How does a binder meet a surface where acids and bases lie side by side, so that a charge attracted by one neighbour may be repelled by the next? That is the problem set for a nanobody by the bacterial UPF0235 protein EYP17_06265. Every structure and verdict here comes from computation, not measurement.

The target: MCIRVRVVPRAKEDKIEGFSPDRILRVRVAAPLEKNRANERLVRVLANALEVARSQVRIVVGRTAREKVVEVKGADPGALERLG

The starting nanobody: QVQLQESGGGLVQAGGSLRLSCTTSGFTFSSANKTWFRQAPGEEREFVGRIDHSGGTTRYADSVKGRFTISRDNAKNTFYLQMNSLKTEDTAVYYCAARIYSEKQRYWGQGTQVTVSS

A model of the two together, with the target as the first chain:
Amino acid sequence: MCIRVRVVPRAKEDKIEGFSPDRILRVRVAAPLEKNRANERLVRVLANALEVARSQVRIVVGRTAREKVVEVKGADPGALERLG
Amino acid sequence: QVQLQESGGGLVQAGGSLRLSCTTSGFTFSSANKTWFRQAPGEEREFVGRIDHSGGTTRYADSVKGRFTISRDNAKNTFYLQMNSLKTEDTAVYYCAARIYSEKQRYWGQGTQVTVSS
């Protein structure tokens, strides 16, 4: 499945804030955007929340942007509802 | 009252094996996904593996595939983590967790320390 994500970098803590009305998942990460650090943190946060391996989570669009598309393989049917 | 209790942690040499148990009460065991997480000092808690409520399908973090196995005993409301070929990087506090299918609430155990010495 694919998830549209908006990353808030340099946060105090990692936190999944839920979906906006337009179905974009807001995620705070305790890392800067530079040098793939926010992306690594985002992948870990999503993998933990969705209970999948980190290799099952890939940023497929917007690797350098705050708005991204993330592909997740093998998450269970109720996983997206648990995020929101 | 939902309870989860880990047991079986300890000190083990690299290359060794250890079996963790998670005994549960206060919810319908067969209707929950059962998950192991771990947290090394100074790091975030990370997913280790899960056994799904439906059909018992298992999944594992890449770092433990082929070495760790999750199993369950529905009659005892208990699930397990068999850890083989342990490495020093497996040193962590291991937590069990359960979530009733499609619910947001995840329930946690208190953690059990696993220390792998070289």

Numbering runs sequentially along each chain, not by an antibody scheme. Mutations are always in the binder, and each step starts from the incumbent, the best design so far.

Problem: Lys104, in CDR3, rests against target Arg82 and hydrogen-bonds to the Gly84 backbone. Would K104G count as affinity-maturing?

Solution: No, it erodes predicted affinity. No reliable pose emerges, perhaps because glycine removes the side-chain contacts and loosens the loop.

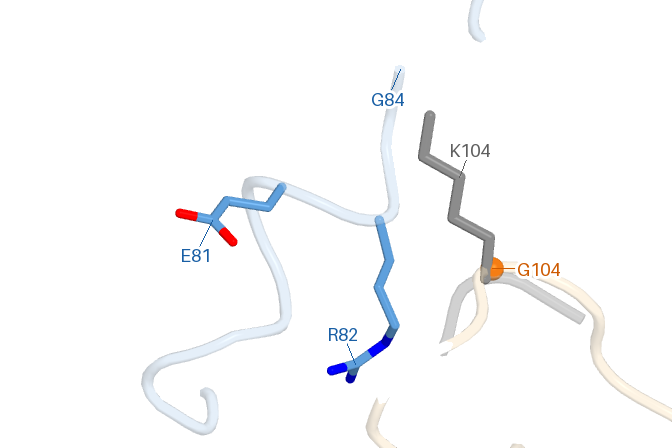
K104G near target Glu81, Arg82 and Gly84, with the old side chain gray, the new residue orange and the target's residues blue. The close-ups each come from a single predicted structure, whose polar contacts are dashed; the text counts only contacts that most of the models share.

Problem: Arg99, in CDR3, lies against the target's similarly charged Arg82. Would you keep R99W or drop it?

Solution: Keep it; modelled binding improves, making this the incumbent. Tryptophan packs against target Glu81 and Arg82, plausibly replacing repulsion with broad contact. Binder Asn33 and Tyr101 also gain hydrogen bonds to target Asp76.

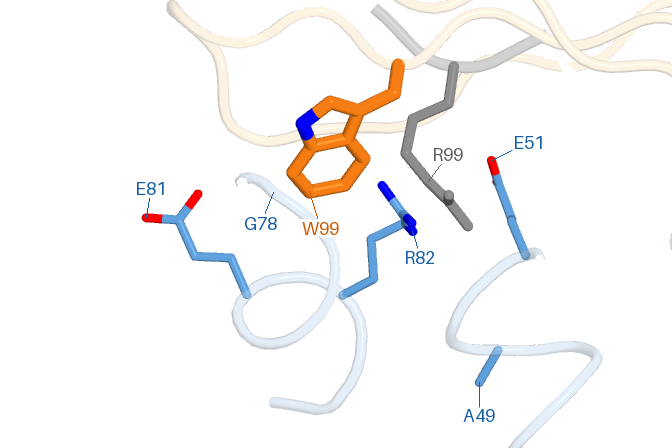
R99W with target Gly78, Glu81 and Arg82.

Problem: Tyr101, in CDR3, hydrogen-bonds to target Asp76 and touches Gly78. Does Y101H make a weaker or stronger partner?

Solution: Neither, by prediction, so tyrosine stays. Histidine bonds to target Glu81 instead, perhaps offsetting the bonds that binder positions 101 and 33 lose to target Asp76.

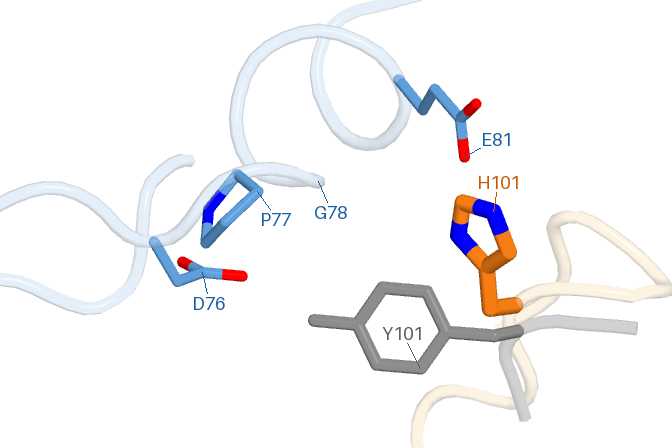
Y101H with target Asp76, Gly78 and Glu81.

Problem: Arg106, in CDR3, forms a salt bridge with target Glu51 but sits near Arg82. Which binds more tightly, R106Y or the incumbent?

Solution: The incumbent is predicted to. Tyrosine hydrogen-bonds to Glu51 and leans on Arg82, but these contacts apparently fall short of the salt bridge.

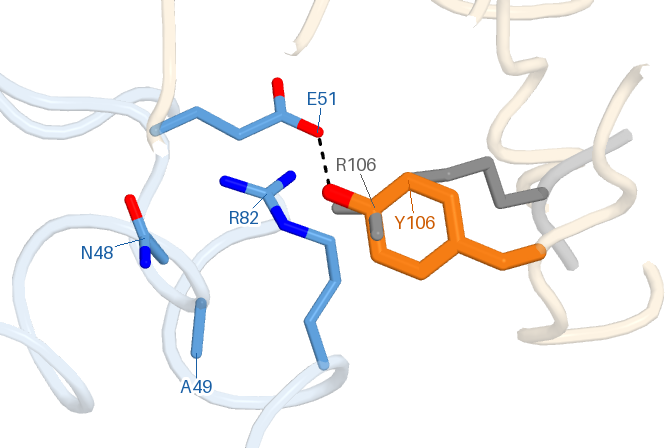
R106Y with target Glu51 and Arg82.

Problem: Thr57, in CDR2, has no steady contact, while Lys104 now pairs with target Glu81 and Arg106 with target Glu51. Should T57S+K104F+R106Q enter the maturation round?

Solution: No; it severely undermines computed binding, and no credible complex forms. Losing two salt bridges may be responsible, though this step cannot apportion blame.

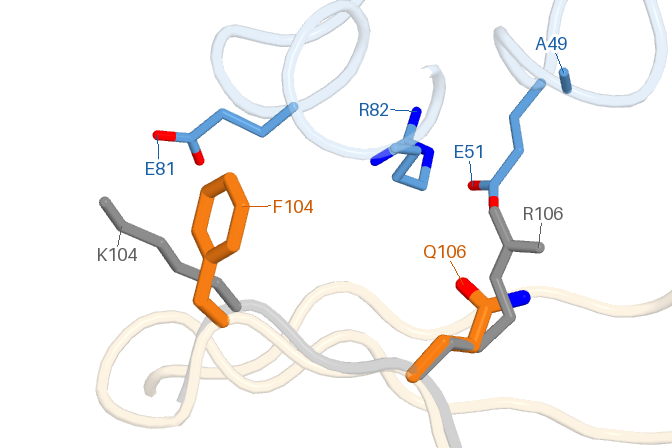
K104F and R106Q laid onto the earlier pose, near target Glu51, Glu81 and Arg82.

Problem: Lys104 both packs and pairs with target Glu81. Would K104Y mature affinity?

Solution: No, predicted affinity falls sharply, with no dependable pose. Since glycine also fares worse, lysine's charge and flexible reach probably matter here.

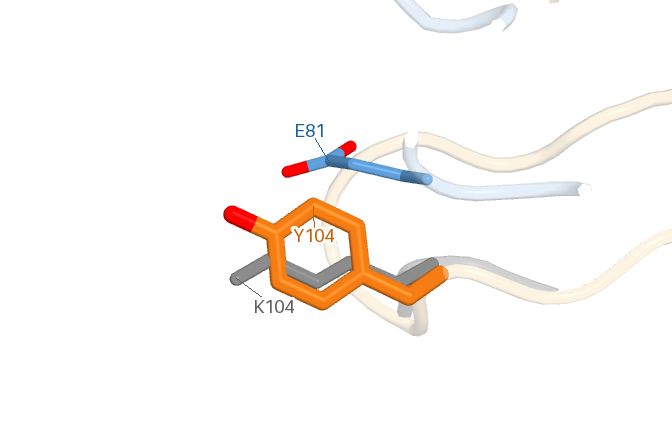
K104Y overlaid on the earlier pose, beside target Glu81.

Problem: Tyr101 bonds to target Asp76, and Arg106 bridges to target Glu51. Would you keep Y101F+R106G or drop it?

Solution: Drop it; modelled binding suffers badly, and the binder's placement becomes uncertain. Both polar groups disappear, and either loss could contribute.

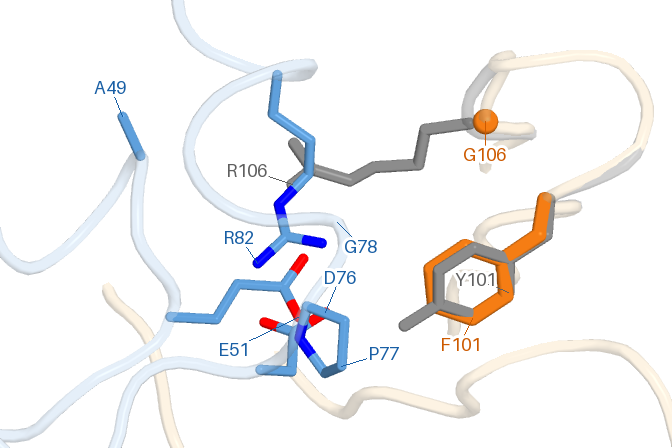
Y101F+R106G laid onto the earlier pose, near target Glu51, Asp76 and Gly78.

Problem: R106Q alone puts a neutral amide where arginine pairs with target Glu51. Is this a weaker or stronger partner?

Solution: Far weaker, the prediction says, with no convincing pose. Glutamine, shorter and uncharged, presumably gives up the bridge without compensation.

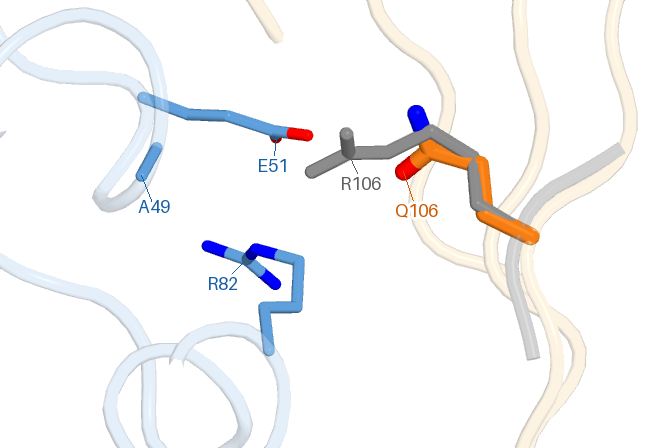
R106Q overlaid on the earlier pose, near target Ala49, Glu51 and Arg82.

Problem: R106M replaces that same partner of target Glu51 with a flexible, nonpolar chain. Which binds more tightly, variant or incumbent?

Solution: Neither; they are computed to be about equivalent, so arginine stays. Methionine only grazes target Asn48 and Glu51, but the pose shifts. Binder Arg59 now bridges to Glu51, and binder Glu44 bonds to the target backbone at Arg54 and Ser55, which may compensate.

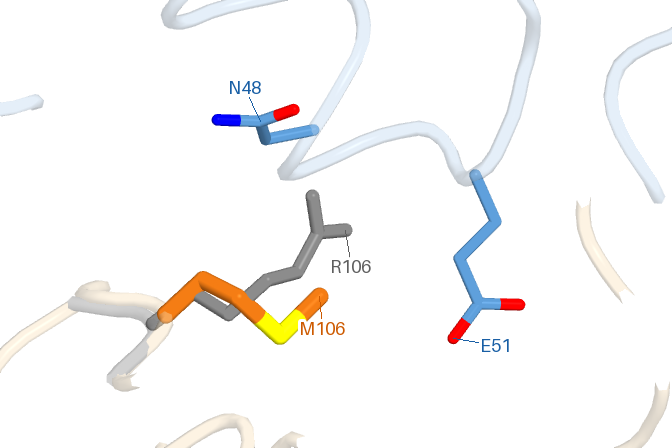
R106M near target Asn48 and Glu51, with the old binder laid onto the new pose.

Problem: Asn33, in CDR1, hydrogen-bonds to target Asp76. Should N33Y go into the maturation round?

Solution: No; it is expected to harm binding greatly. No trustworthy pose remains, possibly because the ring is too bulky here.

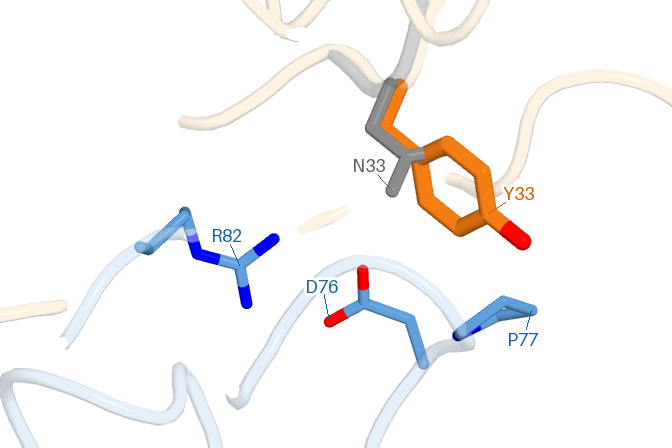
N33Y with target Asp76, Pro77 and Arg82.

Problem: Arg59, in CDR2, bonds to the target's Gly74 backbone, Trp99 covers target Glu81 and Arg82, and Arg106 pairs with target Glu51. Is R59W+W99M+R106Y affinity-maturing?

Solution: No, computed affinity drops steeply, leaving no settled complex. R106Y is unfavorable alone, and the other mutations may compound it.

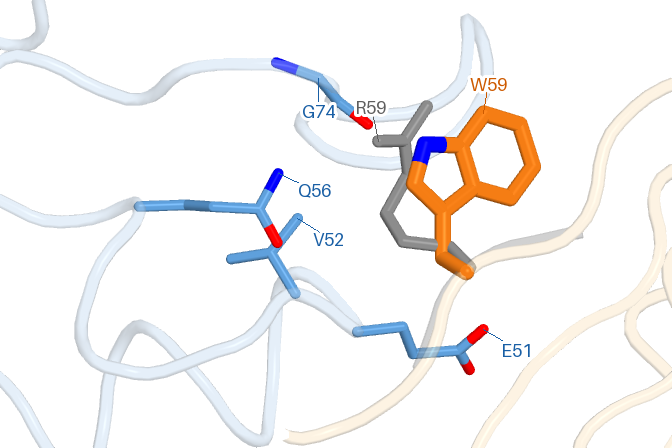
R59W laid onto the earlier pose, near target Glu51, Gln56 and Gly74.

Problem: Arg50, in CDR2, bridges target Glu51 and Asp76, Arg59 bonds to target Gly74, and CDR3's Glu103 has no lasting contact. Would you keep R50K+R59A+E103D?

Solution: Keep it; predicted binding improves, and it becomes the incumbent. Lys50 touches both acids but bridges only to Asp76, Ala59 brushes Glu51, and Asp103 still lacks a steady partner. These contacts do not explain the gain.

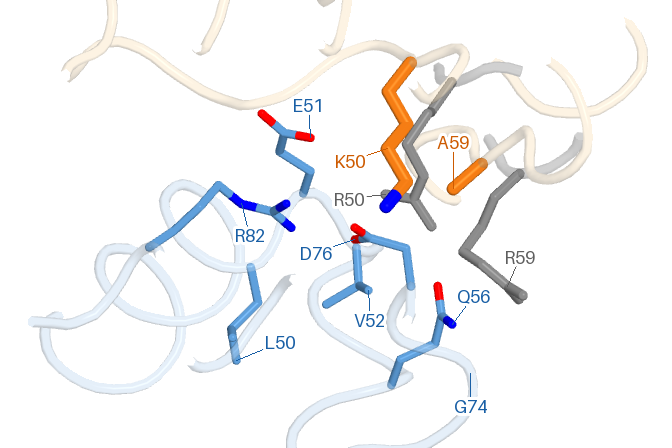
R50K and R59A with target Glu51, Gly74 and Asp76.

Problem: Binder Asn33 now only skims target Glu51, Asp76 and Arg82, as Ala59 does target Glu51 and Lys104 target Glu81. Does N33R+A59Y+K104M make a weaker or stronger partner?

Solution: Much weaker, by prediction, with no reliable placement. Lightly touching positions may still lack room for bulk or depend on charge, but the effects cannot be separated.

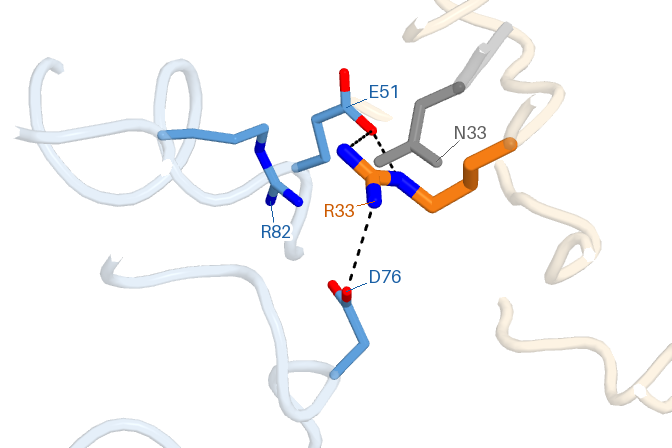
N33R with target Glu51, Asp76 and Arg82.

Problem: Lys50 touches target Glu51 and pairs with Asp76. Which binds more tightly, K50R or the incumbent?

Solution: K50R is predicted to, and takes over. Arginine regains the salt bridge and backbone hydrogen bond to Glu51, the likely advantage. The earlier gain therefore probably comes from R59A, E103D or both.

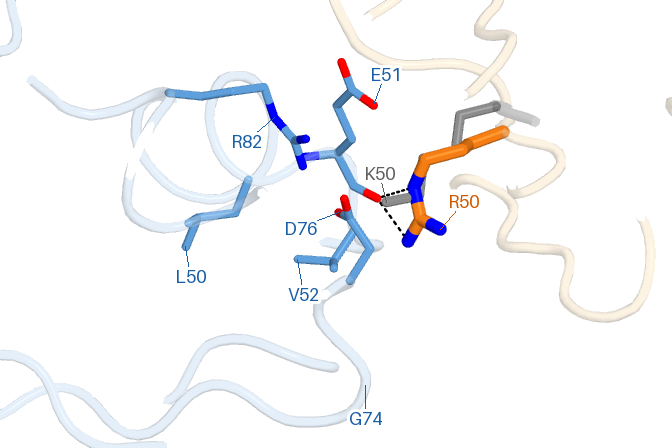
K50R with target Glu51, Asp76 and Arg82.

Problem: Thr35, in CDR1, touches and hydrogen-bonds to target Glu51, while Arg50 bridges target Glu51 and Asp76, close to Arg82. Should T35S+R50N enter the maturation round?

Solution: Yes; it boosts modelled binding and becomes the incumbent. Binder Ser35, Asn50 and Asn33 all hydrogen-bond to Glu51. This network, with less repulsion from Arg82, may outweigh the lost salt bridges and Asp76 hydrogen bonds, though neither mutation is tested alone.

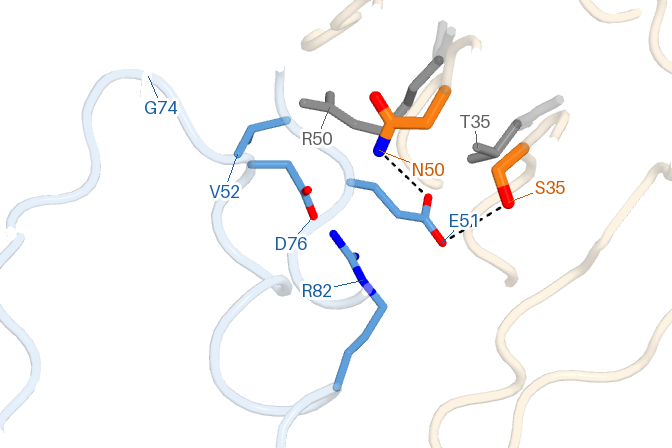
T35S+R50N with target Glu51, Asp76 and Arg82.

Problem: Arg106 now bonds to the target's Ala49 backbone as well as pairing with Glu51. Would R106G mature affinity?

Solution: No, expected affinity falls a long way, and no clear pose survives. The neutral network around Glu51 apparently cannot make up for losing this side chain.

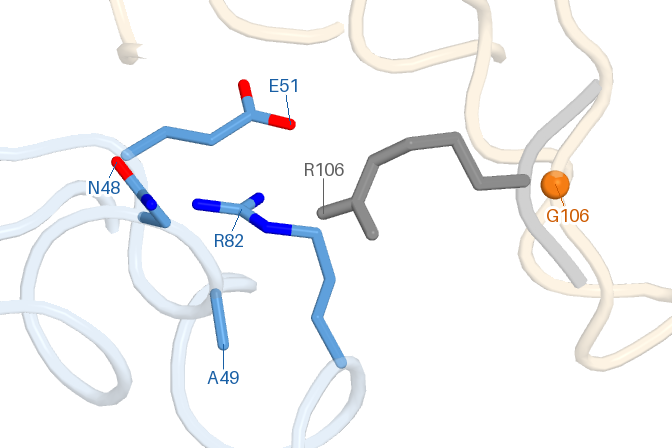
R106G overlaid on the earlier pose, near target Ala49, Glu51 and Arg82.

The best design carries T35S+R50N+R59A+R99W+E103D and ranks far above the start, with a confidently predicted interface: QVQLQESGGGLVQAGGSLRLSCTTSGFTFSSANKSWFRQAPGEEREFVGNIDHSGGTTAYADSVKGRFTISRDNAKNTFYLQMNSLKTEDTAVYYCAAWIYSDKQRYWGQGTQVTVSS

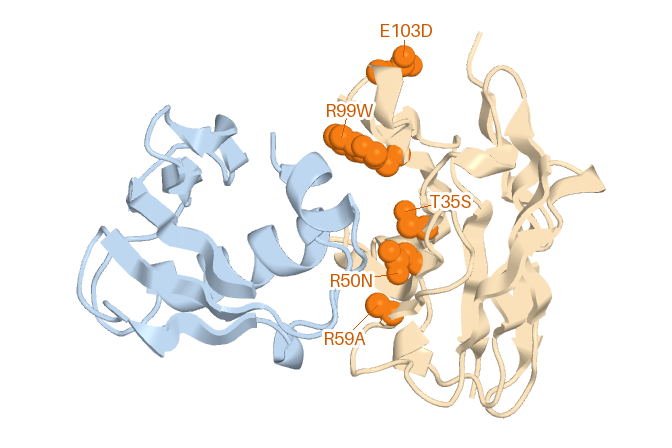
The final complex, target pale blue and binder pale orange, with side chains that differ from the start as orange spheres.

What, then, does this target want? The predictions favor surrounding its Glu51 with small hydrogen-bond donors at binder positions 33, 35 and 50, plus arginine at 106. Against target Arg82 they favor tryptophan over arginine at 99, with tyrosine or histidine nearby at 101. The binder's framework supplies contacts that these steps leave untested: Phe37 and Phe47 pack against target Asn48 and Glu51, while Glu44, Glu46 and Asp62 meet target Arg41, Arg54 and Ser55, respectively.

The predictions argue against tyrosine at binder position 33, glycine or tyrosine in place of Lys104, and giving up Arg106's salt bridge without compensation. Salt bridges alone are a poor guide, however: at position 50, arginine outranks lysine, yet neutral asparagine together with Ser35 outranks both.